The binder covered a helical surface on a hemerythrin-like domain-containing protein from Actinomycetes. Small and nonpolar side chains made up the middle of this surface, with aspartates, a glutamate and arginines around it. The binder was a 63-residue minibinder.

Target sequence: MPAVPDRLAAWGQQLVETHDRLRDELDRLLDELDETSALTPDLRSHCVAFCGAVGRHHTSEDGTAFPALAAQYPELQDTLDGLARDHHVVAGILQSIDAVLTGSDDLAQARSDIDGLAAILESHFRWEERAIVAALDGLAEPGLTAERLFGREV

Starting binder sequence: MTREEIKENLDAFYVIVLARAEDEEELERYEKRFKKRFKGYLPSKELEELAEKFVRKALERLK

Folding the sequences together gives this model.
């Protein structure tokens, strides 16, 4: 017996909301980086938490959202592959930021890396939203949650 | 960053940011971010020349 789609979930809107939360956190982080003279413990914690949230978001998309979309909309496969390639680039940047935060304690390097991440995420989120929001709204797979699809913490 | 990491980051920024600009206004904004990102990793003259090259490539994709 097929499960009834959760039409109240509006998964496309929830992707946008997830991205908006990340956009807001990134804006706050960049403001803090511009207002400080040092990588304080609190700022370091904020950077780490933000990078973790981005990583979980992309890992959930790669592991759940993109496979679900590909199963229902095979014509999206090339687009989903491209979006996943962006995630590999982002993962490398997150690793570089982690190295700064745990090793060099270099504020200028951290600011530069996070500025670069911001540009990458701006372009990536816009493409992803344009490419898959409508398809996400049409997902029929049962048992999906915002956490499984997008790495949103409960 | 190593020289190899710098090249990878330049190429990624081109592919993900500059090449995906939707119009000239957006590309101009992204060019400023590109130069800000890589200031200090390349000599200023080299960075300006690379930015011009990448923007020219991206403009051709818009046509």
């Amino acid at each position: 017996m097929p499960a009834v789609p959760d039409r109240l979930a509006a998964w496309g809107q929830q992707l946008v909301e997830t991205h908006d939360r990340l956009r807001d956190e990134l804006d706050r982080l960049l403001d803090e980086l511009d207002e400080t003279s040092a990588l304080t413990p609190d700022l370091r914690s904020h950077c780490v938490a933000f990078c973790g949230a981005v990583g979980r978001h992309h890992t959930s998309e790669d592991g759940t959202a993109f496979p679900a979309l590909a199963a229902q909309y095979p014509e999206l496969q090339d687009t989903l592959d491209g979006l996943a390639r962006d995630h590999h680039v982002v993962a490398g940047i997150l690793q570089s930021i982690d190295a700064v935060l745990t090793g060099s304690d270099d504020l200028a390097q951290a600011r530069s890396d996070i500025d670069g991440l911001a540009a990458i995420l701006e372009s990536h989120f816009r493409w992803e939203e344009r490419a898959i929001v409508a398809a996400l709204d049409g997902l029929a797979e049962p048992g999906l949650t915002a956490e499984r699809l997008f790495g949103r913490e409960v | 960053m190593t020289r190899e990491e710098i090249k990878e980051n330049l190429d990624a920024f081109y592919v993900i940011v500059l090449a995906r600009a939707e119009d000239e206004e957006e590309l101009e904004r992204y060019e400023k971010r590109f130069k800000k990102r890589f200031k200090g990793y390349l000599p200023s003259k080299e960075l300006e020349e690379l930015a011009e090259k990448f923007v020219r490539k991206a403009l051709e994709r818009l046509k």

At the start, the binder's first helix laid A12, F13, I16 and V17 across target V89, A119 and I120, while its R20 paired with target D86. Binder E22, in a loop, and E26, in the second helix, faced the target's arginines. Further along, binder R33 and R37 formed salt bridges with target E122 and D113, respectively.

All structures and outcomes here came from computational prediction, and none from an experiment. Each mutant was made from and compared with the reference, the best design up to that point.

E22→K + R33→Y made predicted binding far weaker. Binder E22 had formed salt bridges with target R126 and R130, and binder R33 with target E122. Lysine reversed one charge and tyrosine removed the other, and the mutant could not be placed reliably on the target. Lost charge pairing was a plausible cause, though neither mutation could be blamed separately.

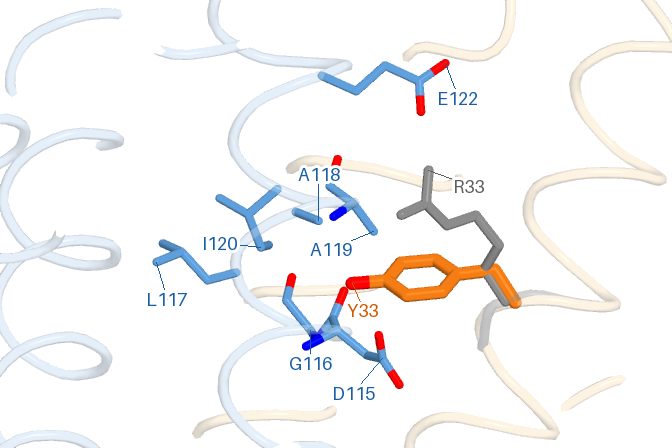
R33→Y is laid onto the earlier design's pose, with the old side chain in gray, the new one in orange, and target residues including A119 and E122 in blue. Only one of the repeated predictions is pictured each time, with dashes for its possible hydrogen bonds; only those that persist from model to model count as bonds in the text.

E22→V left predicted binding about the same. Valine gave up the loop's salt bridges to target R126 and R130 and only grazed R126, which suggested that those pairs contributed little, as is common where water competes for charges. The reference kept its glutamate.

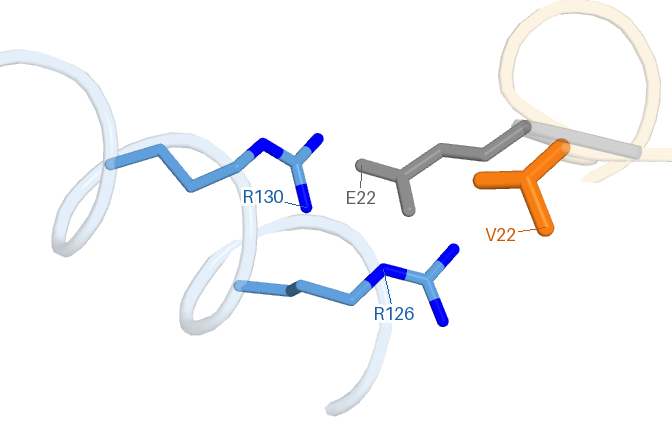
E22→V is shown with target R126 and R130.

Y30→F was expected to hurt badly. The tyrosine, in the binder's second helix, had only brushed target E122 and R126, yet removing its hydroxyl left no dependable bound structure. A polar tip may have suited those charged neighbors, but such faint contacts did not explain the size of the loss.

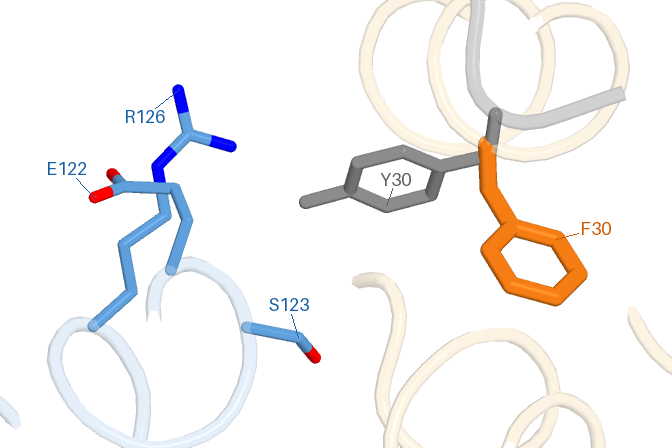
Y30→F appears beside target E122, S123 and R126.

With I16→W, predicted binding fell sharply. From the first helix, the isoleucine had nestled against target D86, V89 and I120 and shared a backbone hydrogen bond with S123. No trustworthy arrangement emerged for the mutant, perhaps because the large indole ring could not fit the same space.

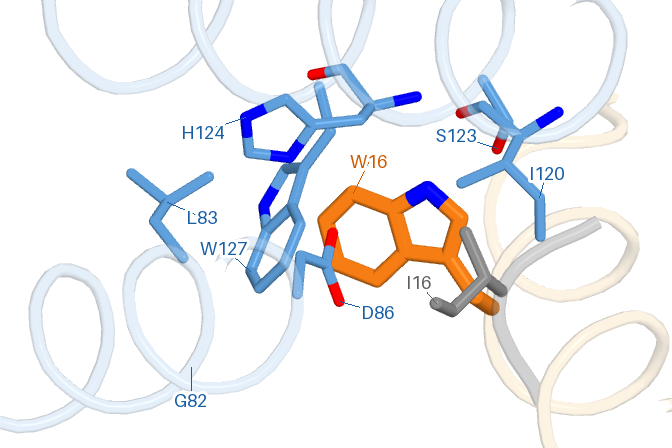
I16→W is laid onto the earlier design's pose among target D86, I120, S123, H124 and W127.

I16→H gave weaker predicted binding. Histidine retained the contact with target V89 and the bond to S123, but no longer rested on D86 or I120. Binder A12 and Y41 also lost their contacts with target V89 and Q109, and new packing elsewhere did not compensate. Taken with the tryptophan result, this suggested that the site preferred a branched aliphatic side chain to a ring.

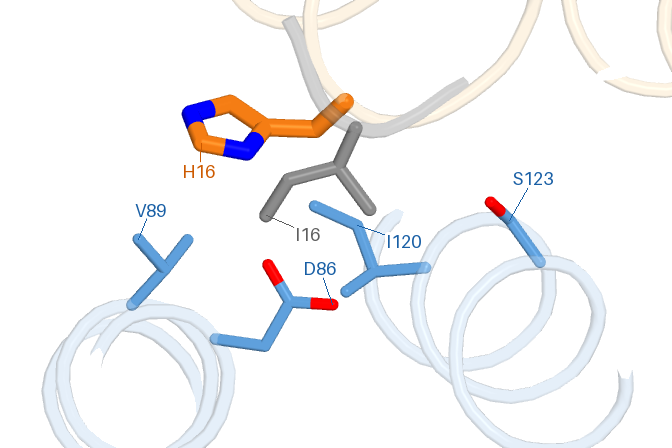
I16→H is shown with target D86, V89, I120 and S123.

The pair E26→A + R37→Q, both in the second helix, was expected to hurt greatly. Alanine abandoned the salt bridge to target R126. Glutamine lost the one to target D113, although it hydrogen-bonded to the backbone of S112 and G116. Binder E22 also parted from target R130. Removing several charge pairs at once may have been too costly, but each mutation's share remained unknown.

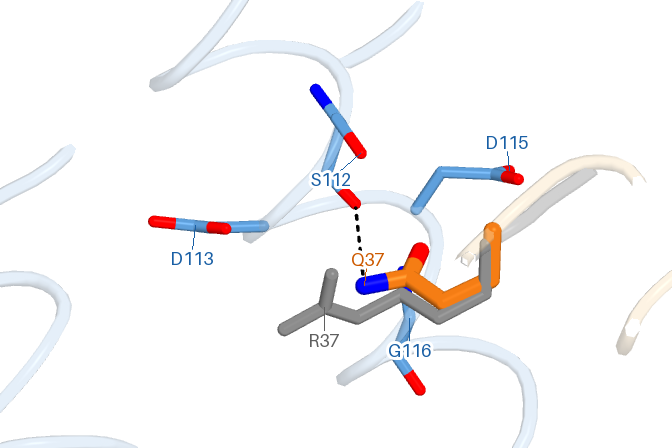
R37→Q appears with target S112, D113, D115 and G116.

R37→F strengthened predicted binding, and this mutant became the reference. Phenylalanine traded the salt bridge with target D113 for packing against that residue, while keeping the contact with G116 and the backbone hydrogen bond to S112. Glycine leaves an open patch on a helix, and a flat ring plausibly covered it better than a flexible, charged chain. Nearby, binder F13 reached target I120, binder R33 reached A118 and binder K36 gained a backbone hydrogen bond to S112, although binder V17 left A119.

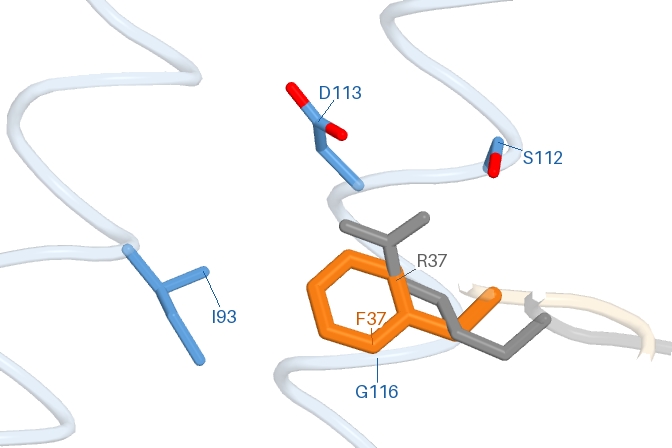
R37→F is shown with target I93, S112, D113 and G116.

After R20→V + R33→L, predicted binding was much weaker. Binder R20 had paired with target D86, lain against W127 and made a backbone hydrogen bond with R126. Binder R33 had stretched over target A118 and A119 to pair with E122. The shorter, uncharged replacements could form neither salt bridge, which may explain why the complex could not be modelled with confidence.

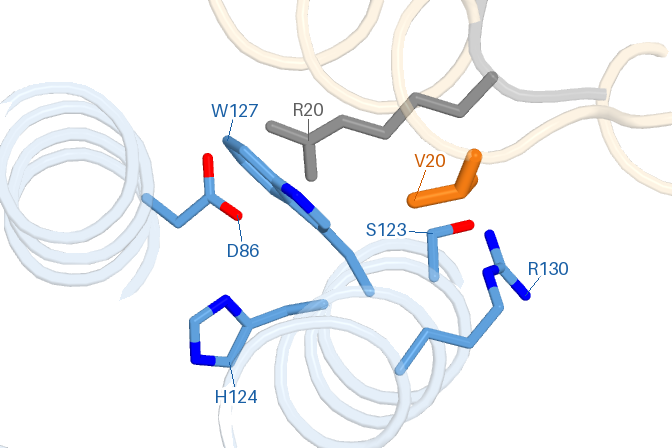
R20→V appears with target D86, S123, H124, W127 and R130.

E8→I made no appreciable difference to predicted binding. Neither side chain at this first-helix position held a lasting contact with the target, so the added nonpolar surface apparently had nothing to cover. The mutation was not kept.

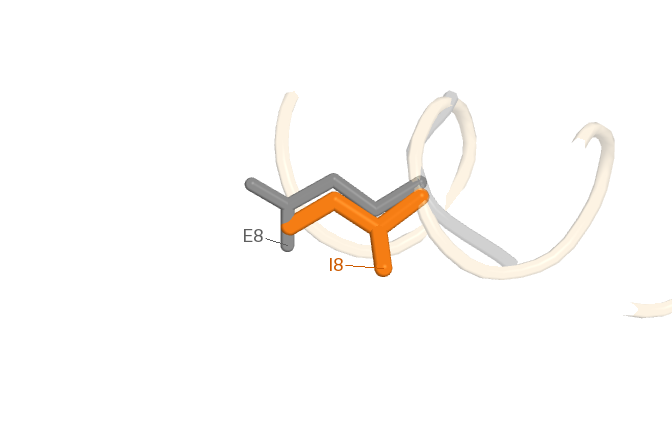
E8→I is shown with no target residue close enough to be drawn.

M1→D was expected to hurt severely. The binder's N-terminal methionine had only skimmed target S96, and aspartate found no stable partner. Binder R33 also slipped off target A118, but these small changes did not account for so large an effect.

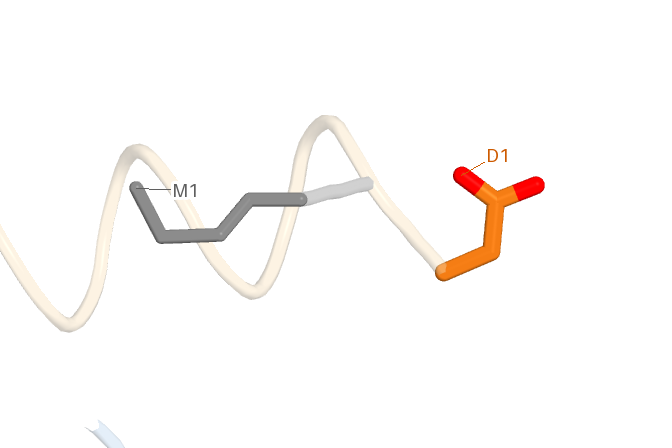
M1→D is shown with the old binder laid onto the new pose and no target residue near enough to be drawn.

R33→W weakened predicted binding by a wide margin. Tryptophan leaned on target E122 but could not pair with its charge, and the arginine's packing on A118 and A119 disappeared. Other contacts shifted too: binder F13 left target I120 and binder E22 lost R126, while binder E26 gained R130. The position seemed to favor a slender chain that could cross the alanines and end in a positive charge.

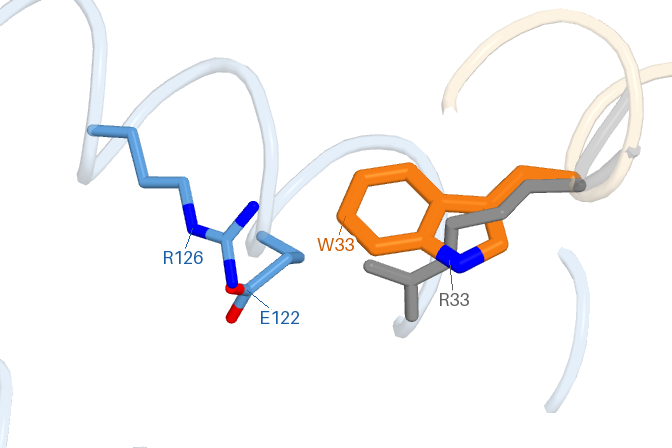
R33→W appears near target E122 and R126, with the old binder laid onto the new pose.

For R20→A + E22→L, predicted binding was far weaker. The mutations removed the side chains that had paired with target D86 and with R126 and R130, and the binder's placement became uncertain. Because valine had been tolerated at binder position 22, losing R20 was the likelier cause, although this mutant did not isolate it.

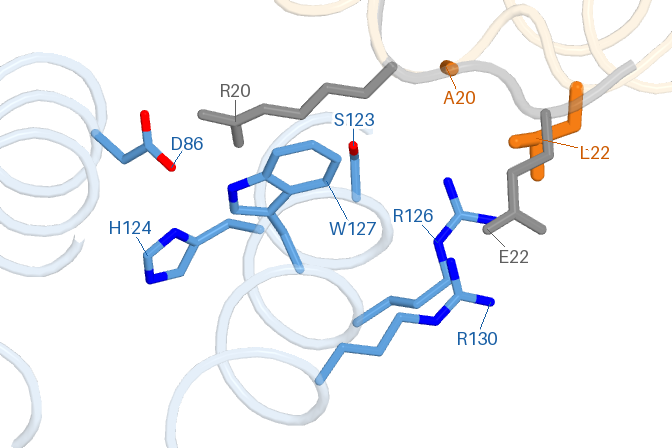
R20→A + E22→L is laid onto the earlier design's pose near target D86, R126, W127 and R130.

F13→W + V15→T was expected to help, and both first-helix mutations joined F37 in the new reference. Tryptophan stayed on target A119 but lacked phenylalanine's contact with I120, while position 15 had no persistent target contact before or after. Binder E22 gained packing on target R130, and binder K36 no longer sat near the like charge of target R111. Against that, binder R29 lost a salt bridge to target E122, and binder R33 left A118. A broader ring over a small alanine may have been useful, but the contacts gave no clear explanation, and neither mutation could take the credit alone.

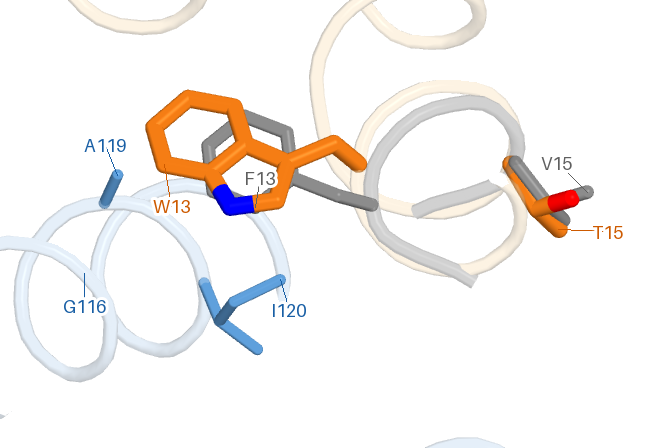
F13→W + V15→T is shown with target G116, A119 and I120.

E8→I + Y30→F reduced predicted binding. In this reference, binder Y30 hydrogen-bonded to target R126, which phenylalanine could only brush. The new isoleucine lightly met target V89 and I93, and added packing elsewhere did not make up the difference. Since E8→I alone had been neutral and Y30→F alone unfavorable in earlier references, the missing hydroxyl was the more probable cause.

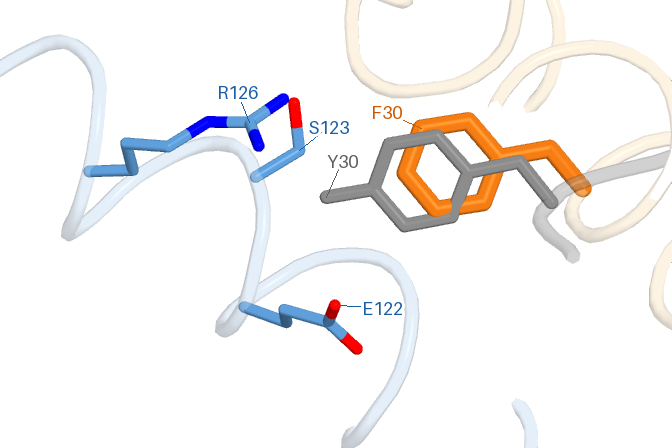
Y30→F is shown with target E122, S123 and R126.

With R3→E, predicted binding was essentially unchanged. Neither residue, near the start of the first helix, engaged the target steadily, which presumably made the charge reversal harmless. The reference stayed as it was.

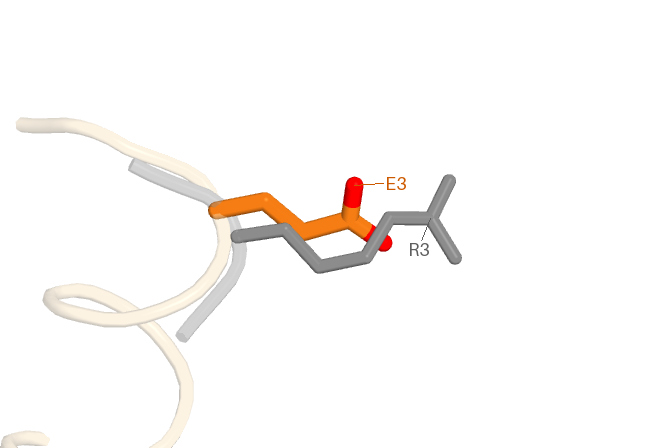
R3→E appears with no target residue close enough to be drawn.

R20→K was expected to hurt a great deal. Lysine preserved the positive charge, the packing on target W127 and the backbone hydrogen bond with R126, but lost the salt bridge to D86. Arginine's longer reach and flat, forked guanidinium group probably let it serve all these partners together. A substitution that conserved charge had not conserved geometry.

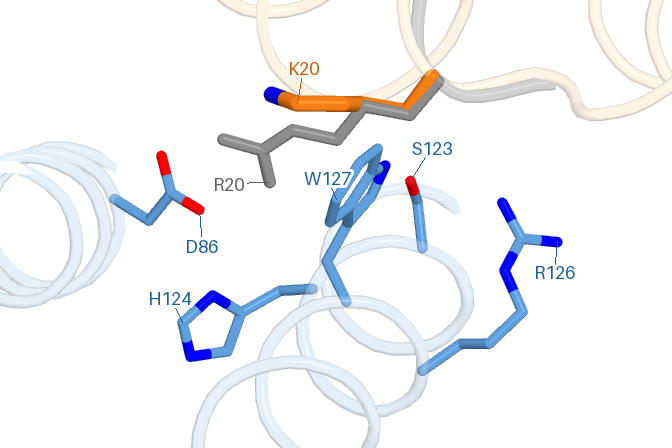
R20→K is shown with target D86, S123, H124, R126 and W127.

The best design overall carried F13→W + V15→T + R37→F. Its predicted binding was far stronger than that of the starting binder, and its interface was modelled with confidence.

Final binder sequence: MTREEIKENLDAWYTIVLARAEDEEELERYEKRFKKFFKGYLPSKELEELAEKFVRKALERLK

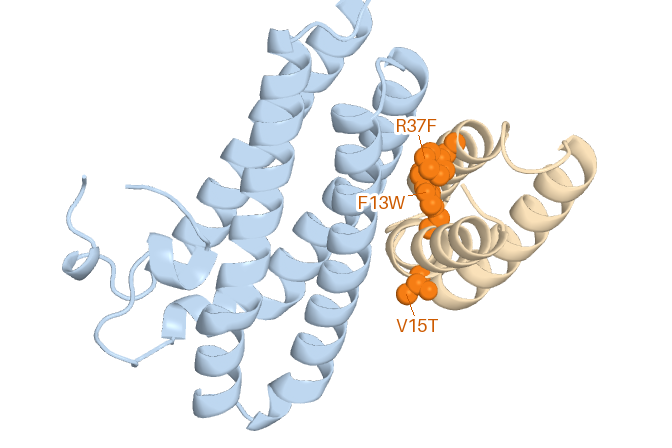
The whole final complex is shown with the target in pale blue, the binder in pale orange and the side chains that differ from the start as orange spheres.

Against this target, the predictions favored a closely fitted nonpolar center. That meant isoleucine at binder position 16, against target V89 and I120, and phenylalanine at position 37, over target G116. They also favored tryptophan at position 13, on target A119, though it was tested only alongside threonine at 15. Around this center they favored specific polar partners: arginine at binder position 20 for target D86 and W127, arginine at 33 for target E122, and tyrosine at 30 for target R126. Glutamate at 26 may also have mattered, but the evidence came from a double mutant.

The changes to avoid, by these predictions, were bulky or polar rings at binder position 16, tryptophan at 33, removal of the hydroxyl at 30 and replacement of R20, even by lysine. Aspartate at position 1 was also disfavored, for unclear reasons. Positions 3, 8 and 22 each tolerated a substitution, the last despite losing its salt bridges, so a contact in the model did not always mean a contribution to predicted binding.